# Reading the interface between a nanobody and the toxin RelE

A phenylalanine in a loop between a strand and a helix was the landmark of this site on RelE, an addiction module toxin from Gammaproteobacteria. The binder was a nanobody (VHH), numbered here, like the target, sequentially along the chain shown.

Target sequence: MKKMITIIEFAGFLSQVGNSISPDERDEFITYIANNPEVGDIIPGTGGVRKVRWGSKDKGKSGGVRVIYYFYNESAPIFLLTVYGKGEKENLSPEQKKQISALAQVLKAECKLNRSQHYD

Starting nanobody: QVKLQQSGGGLVQPGGSLRLSCAASESIAGYALTGWYRQAPGNQRELVATIVLPHFMLYADSVKGRFTISRDNAKNTVYLQMNNLEPGDTAVYYCNLLDLGPNLKPKLYWGQGTQVTVSS

The predicted pose of the binder on its target:
């Protein structure tokens, strides 16, 4: 059965994305991550949160952004957590890792709910 | 500093109904996830139902068709209508709000818990 991956944008992503990319570039990114959900590297110590560098392929792009997201599997939404523009922070602090790990546990529970619907 | 005040639990016979309320001290309209979890003694806390912005209501298989999650943004309150209750629904129920601000600043808040007991 073919399934479309749902994208959920957290306030952290929404509040930062307009500072970094245009609405058209945001739509391109959403398509990109939906088709390549495992492209980002897992951030150690976060329980599966990933980061990916992405930049538009079109002429005139100013460079990449780094998107922090959570992906469990293709039966669950991708959660866009935040985005950093060029020249912004690259690494999570130990406190940020602790906070995101706690969030990842909640998101994992959410993702498992979607999975169980397919095995009944 | 969001505070979640729960009410509406209690003792009910099998087949009965209860409505749980979870009133927030601030606006809930912008939270990406609002949900209800439950925990029976000796068990891990489990997701029961969630509202995922913008429009998705998801339910654990064990409560589908019997429970309904809703929210009233004007009253900053999340509800869980529980119908056709069974002894297996006996647990402490917790509401939460979940989002993530800029720089992975967490917005995760839990209510104090509400006991639901379904007794024959």
């Amino acid at each position: 059965m073919k399934k479309m991956i749902t994208i959920i944008e957290f306030a952290g992503f929404l509040s930062q994305v307009g500072n970094s990319i245009s609405p058209d570039e945001r739509d391109e990114f959403i398509t990109y991550i939906a088709n390549n959900p495992e492209v980002g590297d897992i951030i150690p110590g976060t329980g599966g949160v990933r980061k990916v560098r992405w930049g538009s392929k079109d002429k005139g792009k100013s460079g990449g952004v780094r998107v922090i997201y959570y992906f469990y599997n293709e039966s669950a939404p991708i959660f866009l957590l935040t985005v950093y523009g060029k020249g912004e922070k690259e690494n999570l602090s130990p406190e940020q890792k602790k906070q995101i790990s706690a969030l990842a546990q909640v998101l994992k529970a959410e993702c498992k709910l979607n999975r169980s619907q397919h095995y009944d | 500093q969001v505070k979640l005040q729960q009410s509406g639990g209690g003792l009910v016979q099998p087949g009965g109904s209860l409505r749980l309320s979870c009133a927030a001290s601030e606006s809930i309209a912008g939270y990406a996830l609002t949900g209800w979890y439950r925990q029976a003694p000796g068990n891990q806390r489990e997701l029961v139902a969630t509202i995922v912005l913008p429009h998705f209501m998801l339910y654990a298989d064990s409560v589908k068709g019997r429970f309904t999650i809703s929210r009233d943004n004007a009253k900053n309150t999340v509800y869980l209508q529980m119908n056709n209750l069974e002894p297996g629904d006996t647990a402490v129920y917790y509401c939460n709000l979940l989002d993530l601000g800029p720089n992975l600043k967490p917005k995760l808040y839990w209510g104090q818990g509400t006991q639901v007991t379904v007794s024959s």

Every structure and binding outcome below came from prediction, and none was measured.

At the start, the binder's CDR1 rested against that landmark, target Phe10. CDR2 ran from target Thr6 and Ile8 across to Glu110 and Leu113. CDR3 hydrogen-bonded to the backbone of target Ala11 and Gly12 and lay against a largely nonpolar patch including Leu81, Ile100 and Leu103. Each variant was compared with the parent, the best design up to that point. All replacements were in the binder.

## 1. Asn96Thr, Asp99Gly and Gly101Val

Introduced into the binder, Asn96Thr, Asp99Gly and Gly101Val gave a predicted affinity that was severely compromised. The variant could not be placed reliably on the target. In the parent's CDR3, Asn96 made no lasting contact, Gly101 grazed target Gly12, and Asp99 hydrogen-bonded to the backbone of target Ala11. Glycine has no side chain to make that bond, a plausible though unisolated cause.

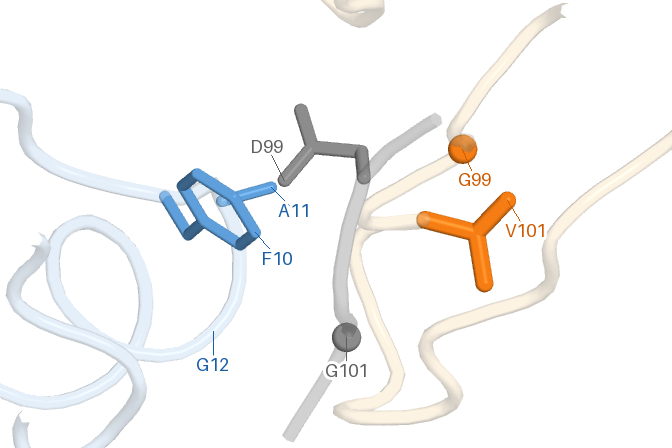
Asp99Gly and Gly101Val overlaid on the parent's pose near target Phe10, Ala11 and Gly12, with old side chains gray, new ones orange and target residues blue. These views use one predicted model apiece and draw its polar contacts as dashes; the text follows the consensus of the predictions, so the two can differ.

## 2. Ala32Glu, Tyr59Phe and Leu104Val

Per the model, binding after Ala32Glu, Tyr59Phe and Leu104Val moved downward, and the pose became uncertain. Ala32 of CDR1 had lain against target Phe10, an unpromising neighbor for a carboxylate. Leu104 of CDR3 had reached target Thr82, Leu92 and Ile100, perhaps too far for valine. Tyr59 of CDR2 had only brushed the target.

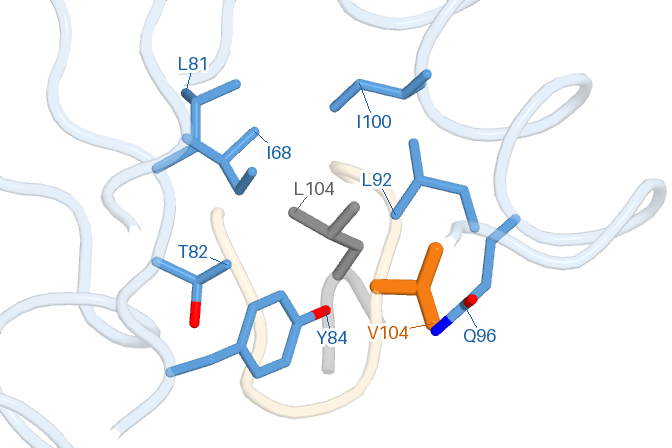
Leu104Val superimposed on the parent's pose among target Leu81, Thr82, Leu92 and Ile100.

## 3. Leu33Ile and Val52Phe

Taken as a pair, Leu33Ile and Val52Phe were predicted to bind the target much more tightly than the parent did. In CDR2, Val52 had met only target Ile8, whereas Phe52 also reached Pro77, Phe79 and Glu110. In CDR1, Ile33 kept target Phe10 but gave up Glu110. The ring appeared to fill a mostly hydrophobic recess, although its effect was not separated from that of Ile33. This variant became the parent.

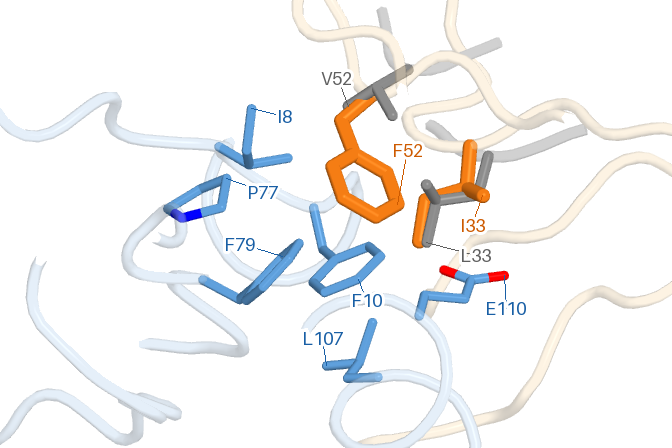
Val52Phe and Leu33Ile with target Ile8, Phe10, Pro77, Phe79 and Glu110.

## 4. Leu98Asn, Leu104Arg and Lys107Val

Should the binder carry Leu98Asn, Leu104Arg and Lys107Val, the model indicated, its affinity would fall steeply. No dependable pose emerged. Leu98 had rested against target Leu103, and Leu104 against target Thr82, Leu92, Gln96 and Ile100. An amide and a charged group probably suited these largely nonpolar surroundings poorly. Lys107, also in CDR3, had no regular partner.

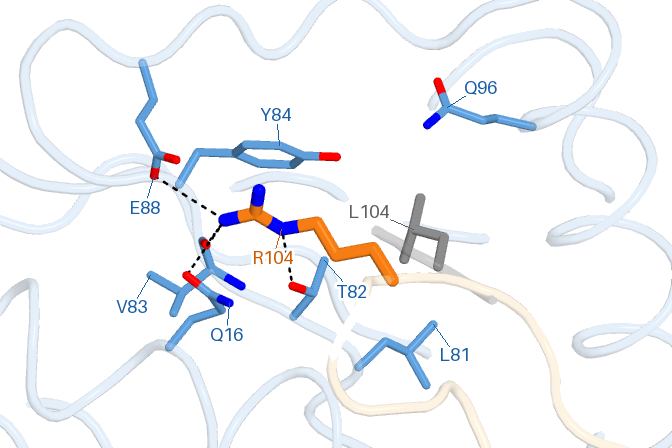
Leu104Arg beside target Leu81, Thr82, Tyr84 and Gln96.

## 5. Tyr59Asp, Leu100Glu and Lys107Leu

For Tyr59Asp, Leu100Glu and Lys107Leu, the computed verdict was weaker binding. Glu100 of CDR3 still lay against target Phe10, Leu81 and Leu103, but leucine's backbone-to-backbone bonds with target Ala11 and Gly12 gave way to a bond with the Gly12 backbone alone. Burying a charge among hydrophobic residues was the likeliest cost. Binder positions 59 and 107 made little or no contact before or after.

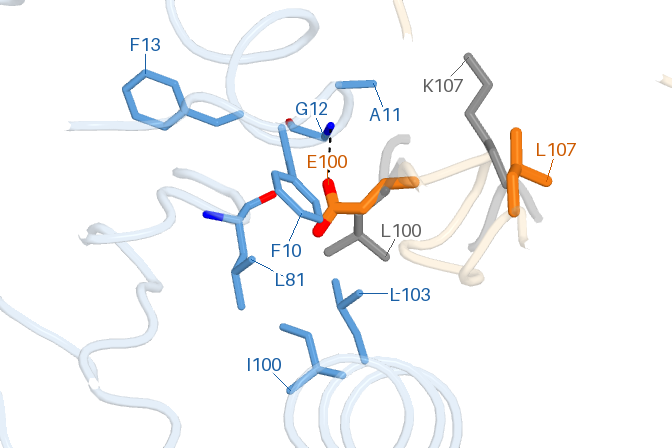
Leu100Glu and Lys107Leu with target Phe10, Ala11, Gly12, Leu81 and Leu103.

## 6. Tyr59Phe and Pro106Glu

Binding was modelled for Tyr59Phe and Pro106Glu, which hurt it greatly and left the pose in doubt. Tyr59, at the fringe of the interface, lost only a hydroxyl. Pro106 of CDR3 had leaned on Gln99 in a target helix, and putting a charge there seemed the more disruptive change.

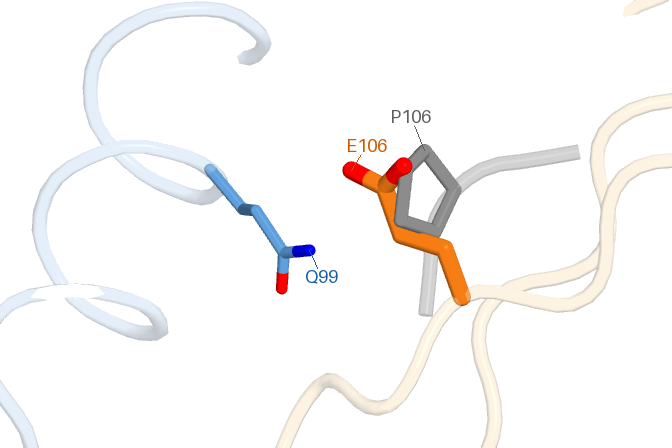
Pro106Glu next to target Gln99.

## 7. Tyr59Phe, Asp99Asn and Gly101Asp

Once introduced, Tyr59Phe, Asp99Asn and Gly101Asp gave a sharply reduced predicted affinity, with no trustworthy pose. Asp99 had touched target Phe10 and bonded to the Ala11 backbone, and neutral asparagine may have been a poorer hydrogen-bond acceptor. Gly101 had skimmed target Ala11 and Gly12, where a side chain might have crowded the loop. Neither effect could be separated from the other or from Tyr59Phe.

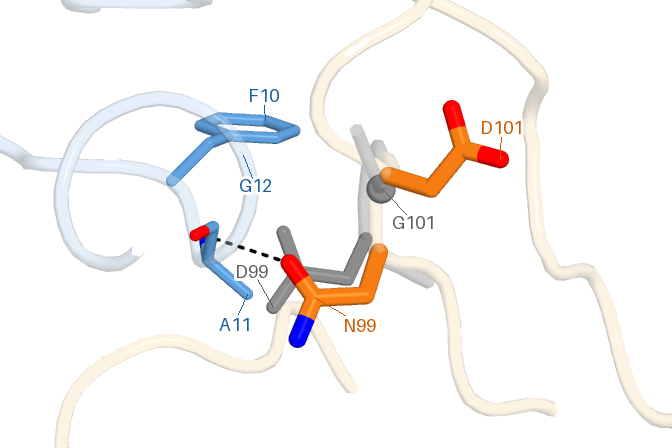
Asp99Asn and Gly101Asp near target Phe10, Ala11 and Gly12.

## 8. Leu104Val and Lys107Arg

After Leu104Val and Lys107Arg, modelled binding moved far below the parent's, and the binder's placement was again uncertain. Lys107Arg conserved the charge at a position without a stable contact. Suspicion therefore fell on Leu104Val, as in variant 2: hydrophobicity without leucine's reach seemed insufficient beside target Thr82, Leu92 and Ile100.

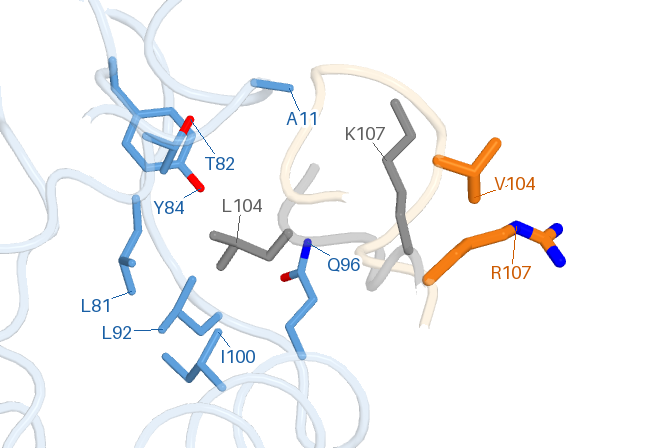
Leu104Val and Lys107Arg laid over the parent's pose, with target Leu81, Thr82, Leu92 and Ile100.

## 9. Leu98Ile, Gly101Trp and Pro106Ser

Taken together, Leu98Ile, Gly101Trp and Pro106Ser were expected to bind far less tightly than the parent. Ile98 only grazed target Leu103, against which leucine had packed. Ser106 exchanged proline's packing against target Gln99 for a hydrogen bond from its backbone. Trp101 scarcely met the target despite its bulk, and neighboring Leu100 lost its backbone bond to target Ala11, suggesting a displaced loop.

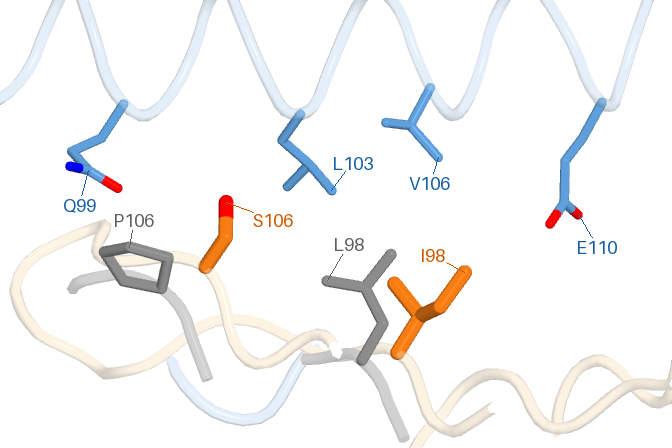
Leu98Ile and Pro106Ser with target Gln99, Leu103, Val106 and Glu110.

## 10. Phe56Ile, Leu100Phe and Pro106Ile

With Phe56Ile, Leu100Phe and Pro106Ile in the binder, predicted affinity rose. Ile106 bonded to target Gln99 through its backbone, which proline, lacking an amide hydrogen, cannot do as a donor. Unlike Ser106, it also packed against target Ala102 and Leu103. Phe100 kept leucine's contacts and added target Gln99 and Ile100, while Ile56 of CDR2 kept target Thr6 and released Pro77. Credit could not be divided, and all three passed into the new parent.

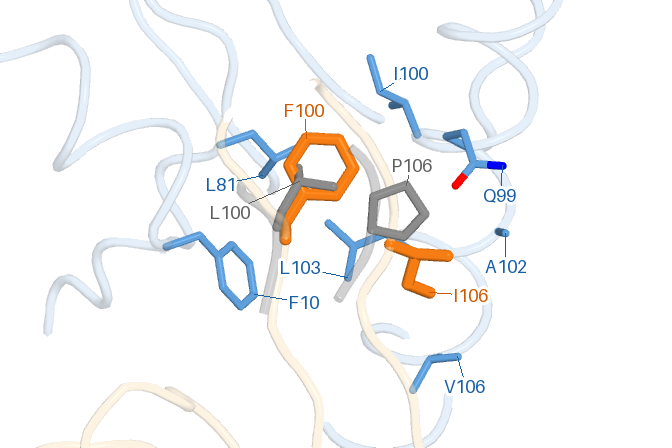
Leu100Phe and Pro106Ile against target Phe10, Leu81, Gln99, Ile100, Ala102 and Leu103.

## 11. Thr50Glu and Asp99Tyr

The prediction for Thr50Glu and Asp99Tyr was much weaker binding, without a reliable pose. Thr50 of CDR2 had sat close to target Glu110, so a glutamate there risked repulsion between like charges. Tyrosine at binder position 99 was unlikely to reproduce aspartate's short-range bond to the backbone of target Ala11.

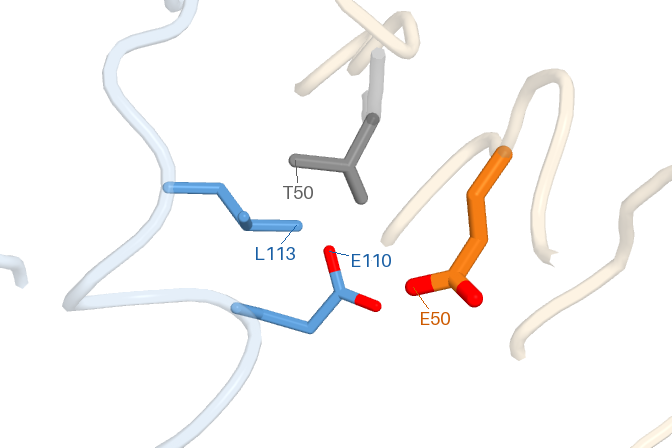
Thr50Glu near target Glu110 and Leu113.

## 12. Leu58Ile and Leu108Val

Binding was computed for Leu58Ile and Leu108Val, which harmed it considerably. In CDR2, Leu58 had packed against target Leu113 and Asn114, and Ile58 met Leu113 and Arg115 instead. Position 108 of CDR3 had no persistent contact either way. So small a shift did not explain so large a loss.

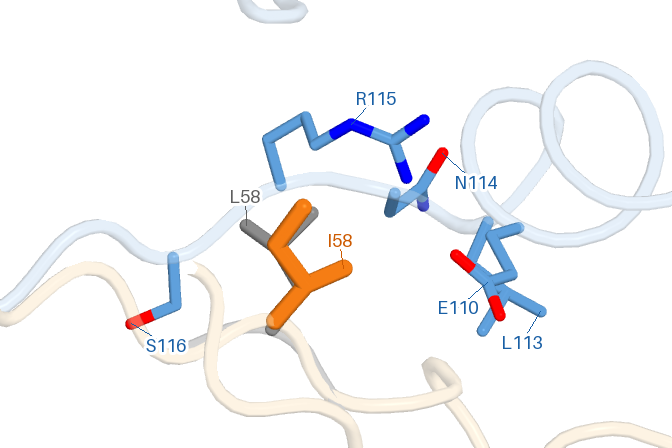
Leu58Ile beside target Leu113, Asn114 and Arg115.

## 13. Leu58Lys and Gly101Leu

Placed in the binder, Leu58Lys and Gly101Leu gave a badly compromised affinity in the model. Lys58 also traded target Asn114 for Arg115, bringing positive charges together. Leu101 merely grazed target Gly12, while the binder's Pro102 came against target Gly12 and Gln16 and its Phe100 left target Gln99. Framework Tyr37 lost a hydrogen bond to target Glu110. Either replacement could have been responsible.

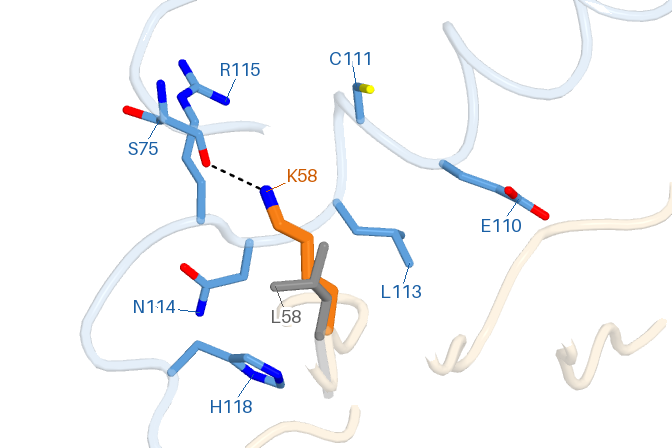
Leu58Lys with target Glu110, Leu113, Asn114 and Arg115.

## 14. Phe52Trp, Leu98Ile and Pro102Gly

According to the model, binding after Phe52Trp, Leu98Ile and Pro102Gly moved neither up nor down appreciably. Trp52 kept phenylalanine's partners, added target Cys111 and hydrogen-bonded to target Glu110, as did the binder's Thr50. In CDR3, Ile98 loosened its hold on target Leu103 and Val106, and position 102 remained peripheral. The recess apparently accepted a larger ring, though gains and losses may have cancelled. The parent was retained.

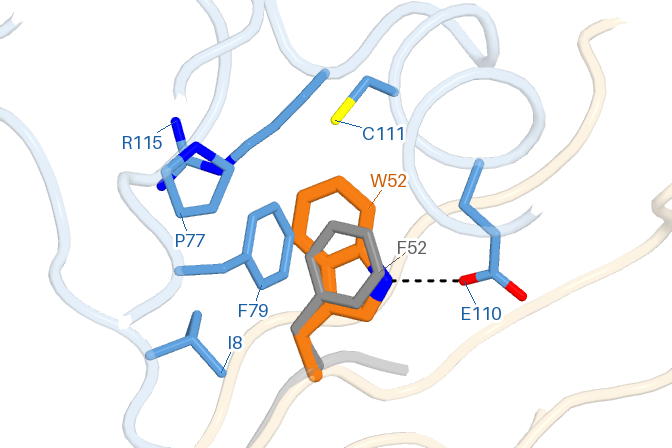
Phe52Trp among target Ile8, Pro77, Phe79, Glu110 and Cys111.

## 15. Tyr59Met and Phe100Met

Considered jointly, Tyr59Met and Phe100Met were predicted to bind about as tightly as the parent. Met100 reproduced phenylalanine's packing and its backbone bonds to target Ala11 and Gly12, suggesting that this pocket did not require an aromatic ring. Met59 gave up only a faint contact with target Leu113. The parent stayed unchanged.

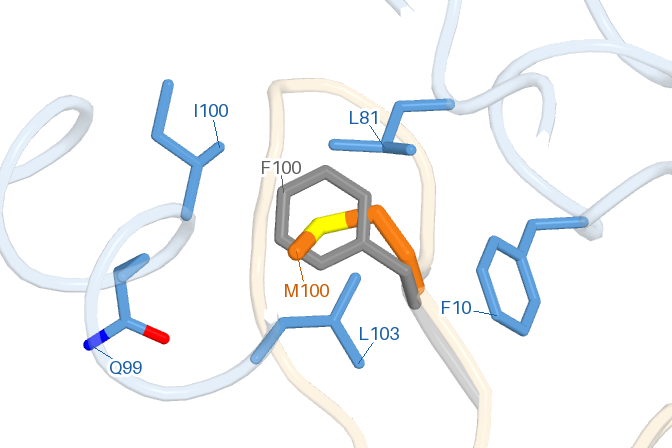
Phe100Met with target Phe10, Leu81, Gln99, Ile100 and Leu103.

## 16. Pro54Gln and Phe100Leu

When the binder carried Pro54Gln and Phe100Leu, its computed affinity increased. The restored Leu100 withdrew from target Gln99 and Ile100, but the binder's Leu104 gained target Leu81 and Ile100, and its Asn103 made a backbone bond to target Gln96. The smaller side chain may have let CDR3 settle. Gln54 of CDR2 lost proline's slight touch on target Ile8, so any contribution from it was not visible in its contacts. This variant became the parent.

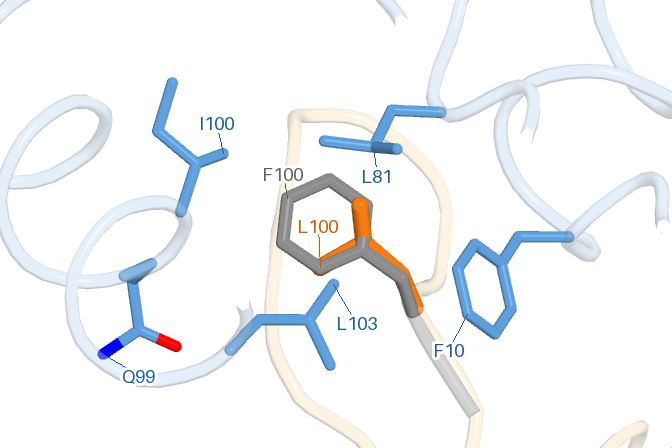
Phe100Leu with target Phe10, Leu81, Gln99, Ile100 and Leu103.

## 17. Met57Thr, Leu58Val and Gly101Asp

For Met57Thr, Leu58Val and Gly101Asp, the model's call was far weaker binding. In CDR2, Thr57 formed new hydrogen bonds with target Ser116, and Val58 kept leucine's partners. However, the binder's Phe52 left target Pro77, and its Leu100 lost the backbone bond to target Ala11, as it had beside Trp101. New bonds at the edge apparently could not offset a disturbed center.

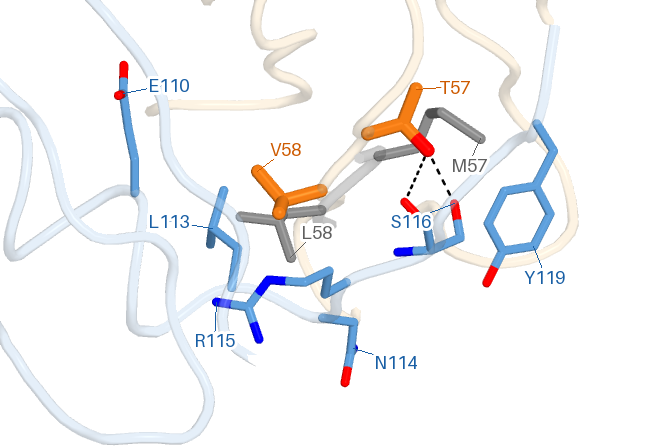
Leu58Val and Met57Thr near target Leu113, Asn114, Arg115 and Ser116.

## 18. Phe52Val, Ile56Trp and Leu104Gln

Binding was predicted for Phe52Val, Ile56Trp and Leu104Gln, which damaged it heavily and yielded no convincing pose. Valine removed the ring that had reached target Pro77, Phe79 and Glu110, and tryptophan added bulk beside target Thr6. Glutamine put a polar group where leucine had met target Leu81, Thr82, Gln96 and Ile100. Any of these could have contributed.

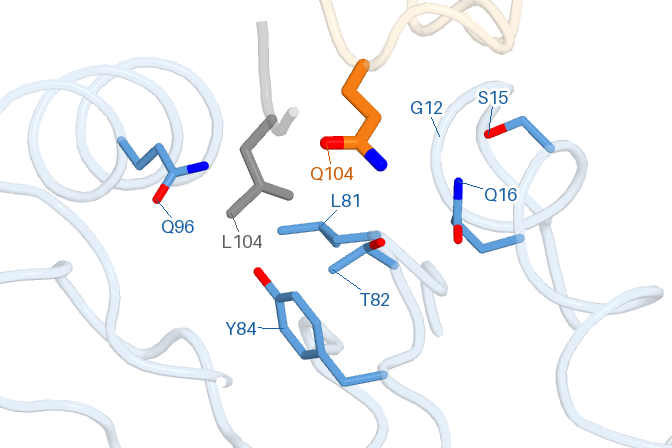
Leu104Gln overlaid on the parent's pose near target Leu81, Thr82, Tyr84 and Gln96.

## The resulting design

Variant 16 was the best overall, with a confidently modelled interface and much stronger predicted binding than the starting nanobody. It carried Leu33Ile, Val52Phe, Pro54Gln, Phe56Ile and Pro106Ile.

Final sequence: QVKLQQSGGGLVQPGGSLRLSCAASESIAGYAITGWYRQAPGNQRELVATIFLQHIMLYADSVKGRFTISRDNAKNTVYLQMNNLEPGDTAVYYCNLLDLGPNLKIKLYWGQGTQVTVSS

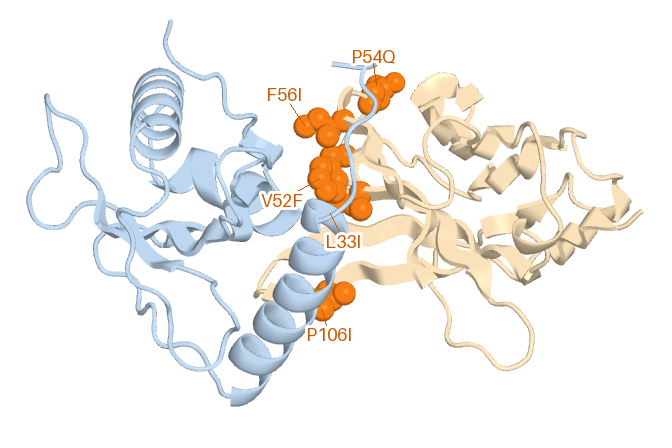
The final complex, with the target pale blue, the binder pale orange and side chains that differ from the start as orange spheres.

## What this target wanted

Replacements always came in groups, so these preferences were inferred. The predictions favored an aromatic ring at binder position 52, against target Ile8, Pro77, Phe79 and Glu110. At position 100, they favored an uncharged hydrophobic side chain against target Phe10, Leu81 and Leu103, with backbone bonds to Ala11 and Gly12. Leucine featured in the best design, and phenylalanine and methionine were tolerated. At position 106, they favored isoleucine, which combined a backbone bond to target Gln99 with packing against Ala102 and Leu103. Alanine and isoleucine at binder positions 32 and 33 completed the nonpolar contact with target Phe10.

The predictions also favored keeping the binder's Asp99, Gly101, Leu104 and Leu58, since every variant that altered one fared worse, even with a similar side chain. They disfavored charge at binder positions 32, 100, 104 and 106, polar side chains at 98 and 104, and an acid at 50 facing target Glu110. Close nonpolar fit around an undisturbed CDR3 backbone appeared to count for more than extra hydrogen bonds at the rim.